# Designing a minibinder against a Parcubacteria peptidase domain

The target is a peptidase S24/S26A/S26B/S26C domain-containing protein from the Parcubacteria group.

Target sequence: MNTTQEKLLKLAEIRDLGKLSYWEIARLIGVKNAQTVKHHLEQLDKKGLIKLNKKEGIVELIKRGLSKGAGIISIPILGSADCGPAMKLAEDEYVQGHIRVSSTLVSYREGMFAIQTDGYSMNNARIGKLKKSVEPGDYVIVDGTKKIPENGDYVLSIIDGLANIKKFYLDEDNQQIVLASESTKNYPPIHIGMDEIDTYVVSGQVIDVIKKPKI

The site of interest includes target strand residues F168, L170, Q175, I177 and Y200 to V202, bordered by loops carrying K147 to N151, E172, D173, M194, D195, I197 and D198.

The starting binder is a helical miniprotein of 72 residues, with no convincing placement on the target.

Starting sequence: MSKEKKEFIKIKKEAVKLLKKINKLFKRLGQSFDVKVYRRIVMIIIGGSKEGLKKVLKFLKKLVKELEKKLK

Structure prediction before any mutation:
Amino acid sequence: MNTTQEKLLKLAEIRDLGKLSYWEIARLIGVKNAQTVKHHLEQLDKKGLIKLNKKEGIVELIKRGLSKGAGIISIPILGSADCGPAMKLAEDEYVQGHIRVSSTLVSYREGMFAIQTDGYSMNNARIGKLKKSVEPGDYVIVDGTKKIPENGDYVLSIIDGLANIKKFYLDEDNQQIVLASESTKNYPPIHIGMDEIDTYVVSGQVIDVIKKPKI
Amino acid sequence: MSKEKKEFIKIKKEAVKLLKKINKLFKRLGQSFDVKVYRRIVMIIIGGSKEGLKKVLKFLKKLVKELEKKLK
């Protein structure tokens, strides 16, 4: 996919291109003429990456979740998880944007999503094949289809509507779930007794970490 | 909140109530859950499908009745 087509897709994520003239789009992406925009939008429509209907002013991104091909995959960002005292809800399915990653770094699976992290409670974690830790601003990749954890799994949990990322253990002897931090700092484990288990949801298994870009 | 999500929460709450009751019955009988059965039930409650959760609920209801008969 060429650079102009990438700019058009980026712009379509934040603007309704169907409400903009080709001239306005050309100006926004820095190309000289509207015919170039028209040509590339038609190519994107041909590729099945957008739905183009000039008669109705429609330029819509075709959202198929993660797509296979071209060496780049797009993973939706569904919110943030805080491992510190400030917790944010991750129940809303509102997509906040996308992370683009090489398909050689992340294997595509339907139901994957990303959560941007904050806090230090998992900065000594060993997630995925490369045994990555989580630092503030990193993204974790979650497999939302894997909601039944095994002991030692890294999980995205919701407790009373608040999201966290911890290492999961079922402590059968004491009939409790233990969510453990792996940190250079002391974070006490979260204990969930059987009398509180109805407030607890596993949203998915954390399978990888995408480190934030360094400035 | 969706109707499906509300039903899911309701079934989870009922399953937890039944687990509490079973624990009390087990204590009176000097019994406990088999470890494998307990693990399976918990895992389905926290992350199982709606269908799996309904099956767990049915199992727990049967278990309560069985344990109550043993106390008579």

Every structure and binding outcome here is computed; none is measured. Each mutant is made from, and compared with, the best design so far, called the reference. Mutations are always in the binder.

## Mutant 1

What happens to affinity for the target when S32->R is introduced?

Prediction: Affinity rises.

The binder now takes up a defined position, with R32, in a loop, hydrogen bonding to the backbone of target E172 and D173. Arginine reaches much farther than serine, and its positive charge plausibly suits this acidic loop. This mutant becomes the reference.

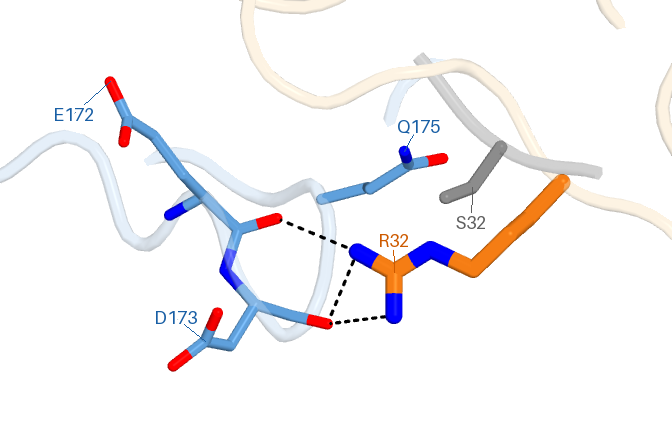
S32->R beside target E172, D173 and Q175, with the old side chain in gray, the new in orange and target residues in blue. Here and below, any dashes link polar atoms that lie close in one sampled model; the text goes by what most predictions agree on, which may be fewer bonds.

## Mutant 2

How is binding affected by L29->I, Y38->F and M43->L together?

Prediction: Positively.

Position 29, in helix 1, makes no lasting target contact with either side chain. In helix 2, F38 keeps the tyrosine's packing against target E172, Q175 and M194, but gives up L170 and the hydrogen bonds to the backbone of Q175 and Q176. L43 retains the methionine's contacts with target I148, F168 and L170 and adds P149.

Elsewhere, binder N23 gains a hydrogen bond to target Q175, R32 loses its bond to target E172, and I46 replaces V42 against target I177. A snugger nonpolar fit may be responsible, though no single mutation can take the credit. All three are carried forward.

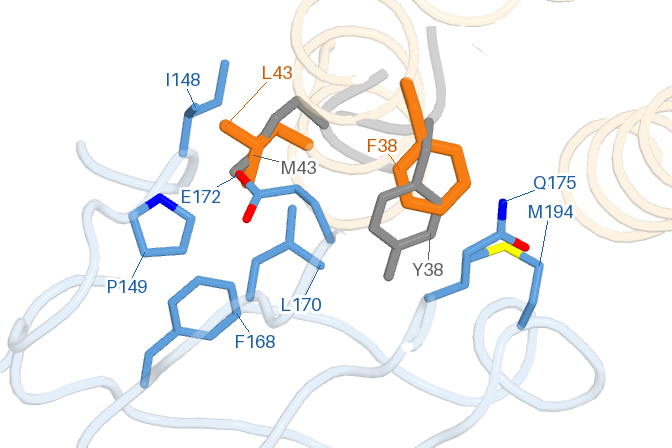
Y38->F and M43->L among target I148, P149, F168, L170, E172, Q175 and M194.

## Mutant 3

Would I46->Q be a gain or a loss for binding?

Prediction: A large loss.

In the reference, I46 of helix 2 rests against target P149, F168, I177, Y200 and V202, and its backbone hydrogen bonds to that of V202. With glutamine, the binder has no reliable placement. A polar amide is probably costly to bury in so hydrophobic a pocket. I46 stays.

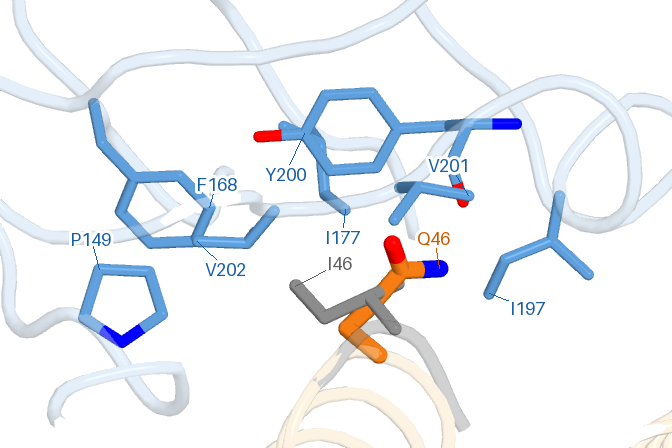
I46->Q with target P149, F168, I177, Y200 and V202.

## Mutant 4

Is the I46->W mutant worse at binding the target than the reference?

Prediction: Yes, it is far worse.

Tryptophan is largely hydrophobic, yet the model again fails to settle the binder on the target. Its double ring is probably too big for the space isoleucine fills. Together with the glutamine result, this suggests the pocket selects for shape as well as nonpolar character. The reference is unchanged.

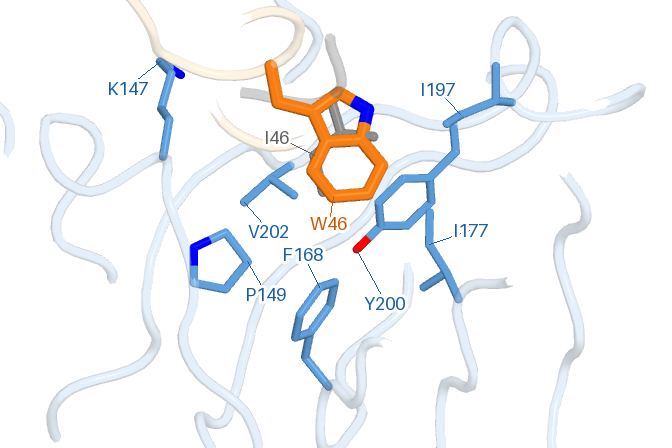
I46->W with target P149, F168, I177, Y200 and V202.

## Mutant 5

Is the mutant combining K20->L, F38->M and G48->F a poorer binder than the reference?

Prediction: Yes, a much poorer binder.

Beforehand, K20 in helix 1 lies against target D195, F38 covers target E172, Q175 and M194, and loop residue G48 grazes target I148. Afterwards, no dependable complex emerges. Losing the ring at 38 or crowding the loop at 48 could each do harm, but the three effects cannot be separated. None is kept.

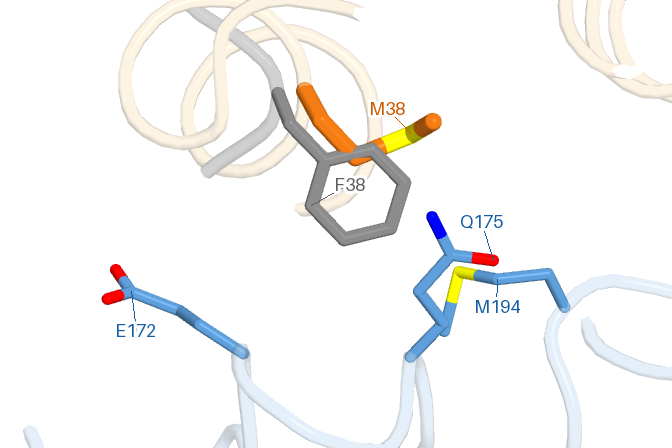
F38->M near target E172, Q175 and M194.

## Mutant 6

What consequence does I45->A have for binding?

Prediction: Binding becomes much weaker.

I45, in helix 2, leans on target I197, and with alanine the binder's position becomes uncertain. A methyl group is likely too short to reach that partner, and may also leave the binder's own helices less well packed. I45 is retained.

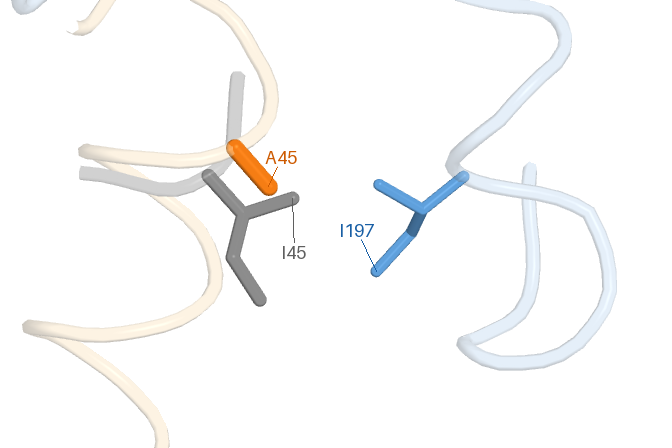
I45->A opposite target I197.

## Mutant 7

What happens to affinity when V35->P is introduced?

Prediction: Affinity rises.

Valine and proline both sit against target E172, so the local contact does not explain the gain. Farther away, binder K20 goes from packing against target D195 to forming a salt bridge with it. Position 35 lies near the start of helix 2, where proline is often welcome, and it may steady the backbone there. P35 joins the reference.

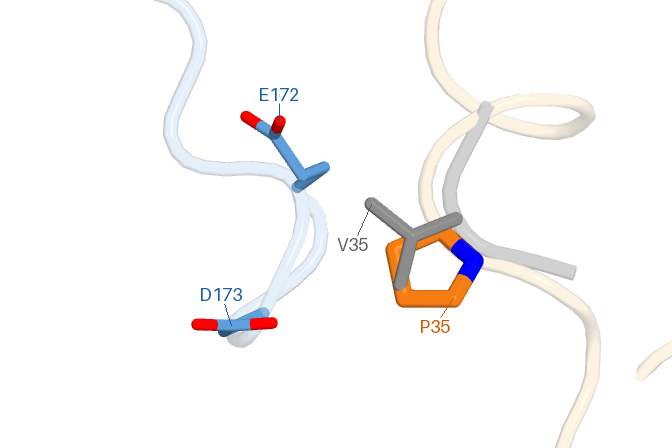
V35->P next to target E172 and D173.

## Mutant 8

How is binding affected by G47->Y?

Prediction: Very negatively.

G47, in the loop after helix 2, only brushes target K147 and I148. With tyrosine, no credible binding arrangement is found. The ring may clash with the target, or the turn may need a backbone shape that glycine adopts most easily. The reference keeps G47.

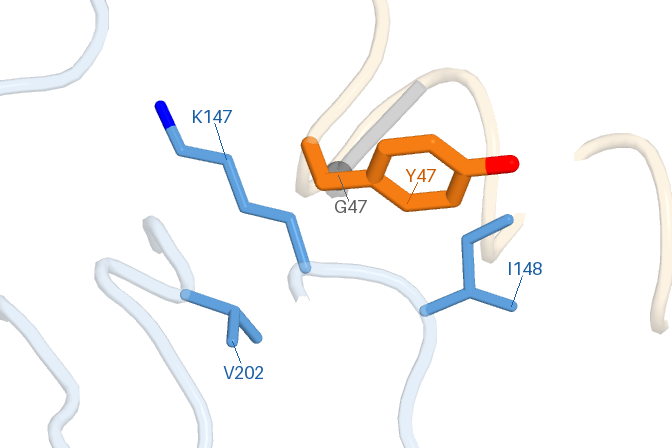
G47->Y beside target K147, I148 and V202.

## Mutant 9

Would F38->Q be a gain or a loss for binding?

Prediction: A large loss.

The phenylalanine lies against target E172, Q175 and M194, whereas glutamine makes only glancing contact with the last two. Binder K20 slips from a salt bridge to simple packing with target D195, N23 loses its bond to target Q175, and L19 leaves target M194. Contacts gained by V42 with target M194 and I45 with target I197 do not compensate.

Tyrosine and phenylalanine both support a bound model, while the methionine and glutamine mutants fare badly, which suggests a need for a broad aromatic face. F38 stays.

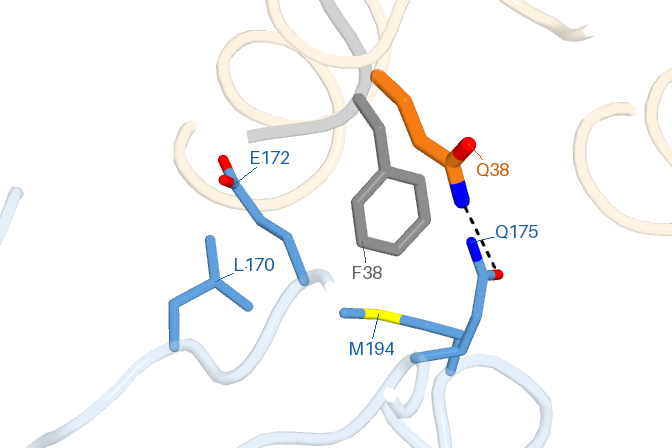
F38->Q with target L170, E172, Q175 and M194.

## Mutant 10

Is the L43->F mutant worse at binding than the reference?

Prediction: Yes, it is far worse.

L43 nestles among target I148, P149, F168 and L170, and phenylalanine leaves the binder without a clear docking position. Methionine and leucine are both accommodated here, so the likely problem is the ring's rigid bulk. L43 remains.

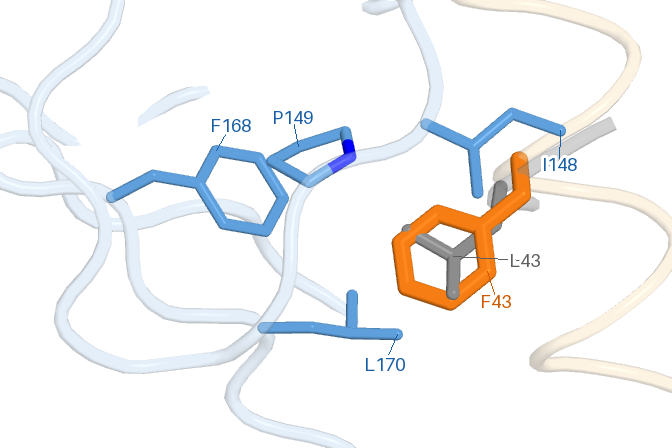
L43->F among target I148, P149, F168 and L170.

## Mutant 11

Is the mutant combining K5->M, K20->M and N23->L a poorer binder than the reference?

Prediction: No, it is a better binder.

All three lie in helix 1. M5 skims target A86, where the lysine had no persistent contact. M20 trades the salt bridge with target D195 for packing against it, and stays on M194. L23 replaces a hydrogen bond to target Q175 with packing against Q175 and M194. Binder V42 and I45 gain contact with target M194 and I197 respectively, while L19 draws back from M194.

Nonpolar cover around target M194 may be worth more than exposed polar bonds, which compete with water, although the individual contributions are unknown. This mutant becomes the reference.

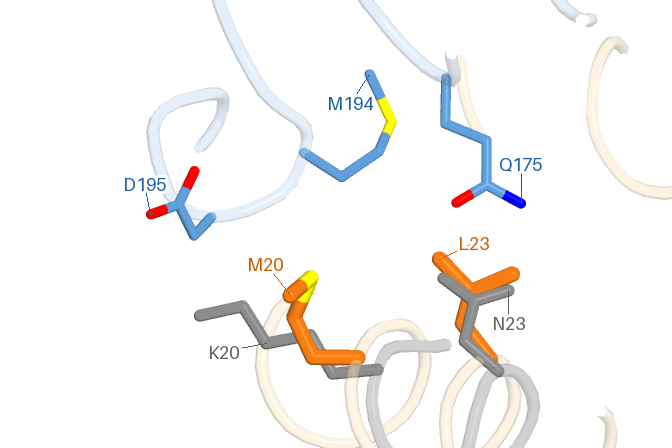
K20->M and N23->L around target Q175, M194 and D195.

## Mutant 12

What consequence does L23->M have for binding?

Prediction: Essentially none; binding is about the same.

Methionine meets target Q175 and M194 just as leucine does, and binder L19 regains its packing on M194. Either medium-sized nonpolar side chain seems to serve. The reference keeps L23.

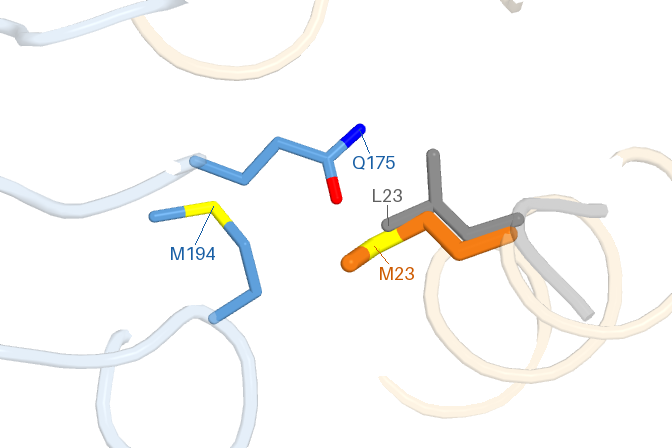
L23->M against target Q175 and M194.

## Mutant 13

What happens to affinity when L19->E, P35->V and V42->I are introduced together?

Prediction: Affinity falls sharply.

In the reference, L19 lightly touches target M194, P35 lightly touches target E172, and V42 sits against target L170 and M194. The mutant has no trustworthy placement. Valine at 35 allowed a bound model earlier, so it is unlikely to be the whole cause. A negative charge near nonpolar surface at 19, or crowding at 42, may contribute, but neither is tested alone. All three are discarded.

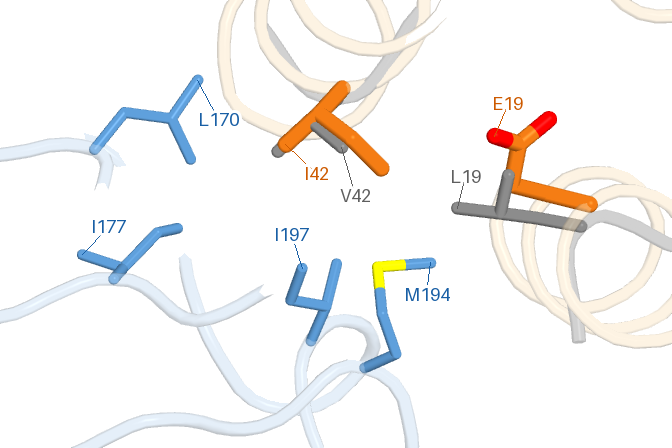
V42->I and L19->E near target L170, I177, M194 and I197.

## Mutant 14

How is binding affected by K12->R?

Prediction: It isn't, really.

K12, in helix 1, lies along target D198 and hydrogen bonds to the backbone of Y200. Arginine does both and adds a bond to the backbone of D198, while binder I46 loses contact with target I197. The changes may offset each other, and either long, positive side chain appears adequate. K12 stays.

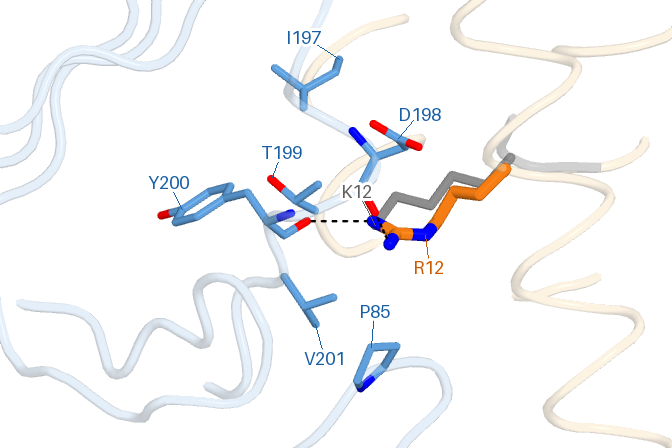
K12->R beside target D198 and Y200.

## Mutant 15

Would L23->M, F33->I and V64->I together be a gain or a loss for binding?

Prediction: Neither one.

M23 again preserves the contacts with target Q175 and M194, and binder L19 again settles against M194. Position 33, in a loop, and position 64, in helix 3, have no sustained target contact before or after, which fits the neutral result. The reference stands.

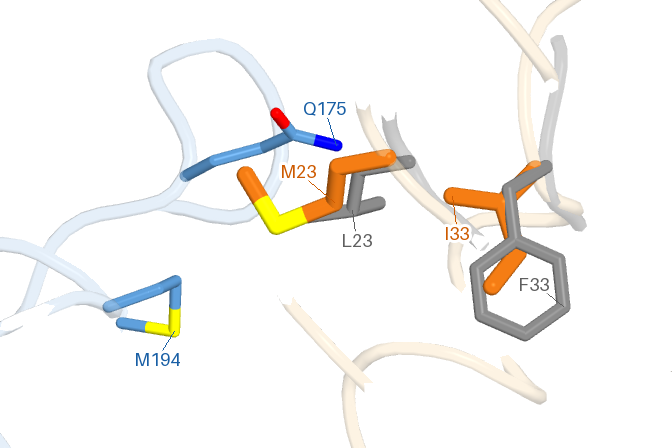
L23->M and F33->I, with target Q175 and M194.

## The best design

Mutant 11 is the best overall, with a confidently modelled interface and far better predicted binding than the start. It carries K5->M, K20->M, N23->L, L29->I, S32->R, V35->P, Y38->F and M43->L.

Final sequence: MSKEMKEFIKIKKEAVKLLMKILKLFKRIGQRFDPKVFRRIVLIIIGGSKEGLKKVLKFLKKLVKELEKKLK

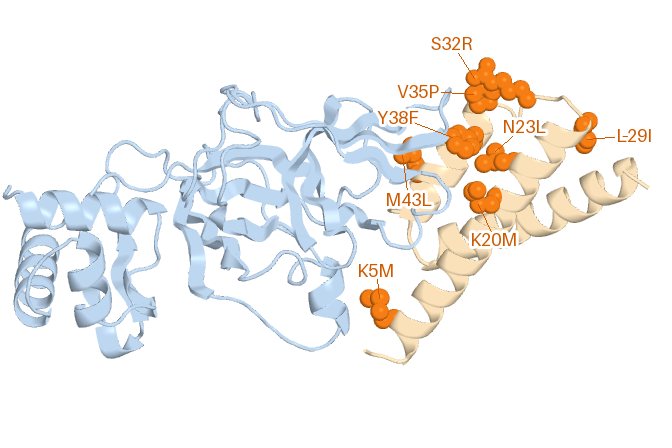
The final complex, with the target pale blue, the binder pale orange and side chains that differ from the start as orange spheres.

## What this target wants

The predictions favor a closely fitted hydrophobic face on binder helix 2. Isoleucine at 46 fills the pocket of target P149, F168, I177, I197, Y200 and V202, and bonds backbone to backbone with V202. Around it, leucine at 43 meets target I148, P149 and F168, isoleucine at 45 meets I197, and valine at 42 meets L170 and M194. An aromatic ring at 38 covers target E172, Q175 and M194, and proline is favored at 35.

On helix 1, the favored design places nonpolar side chains at 20 and 23 over target M194, with leucine or methionine serving at 23, and V16 against target I197 and D198. Long, positive side chains line the acidic rim: lysine or arginine at 12 and K13 lie against target D198, while R32 and R39 form salt bridges with target D173 and E172 respectively.

The predictions argue against glutamine at 38 or 46, trimming 45 to alanine, and bulky rings at 43, 46 or 47.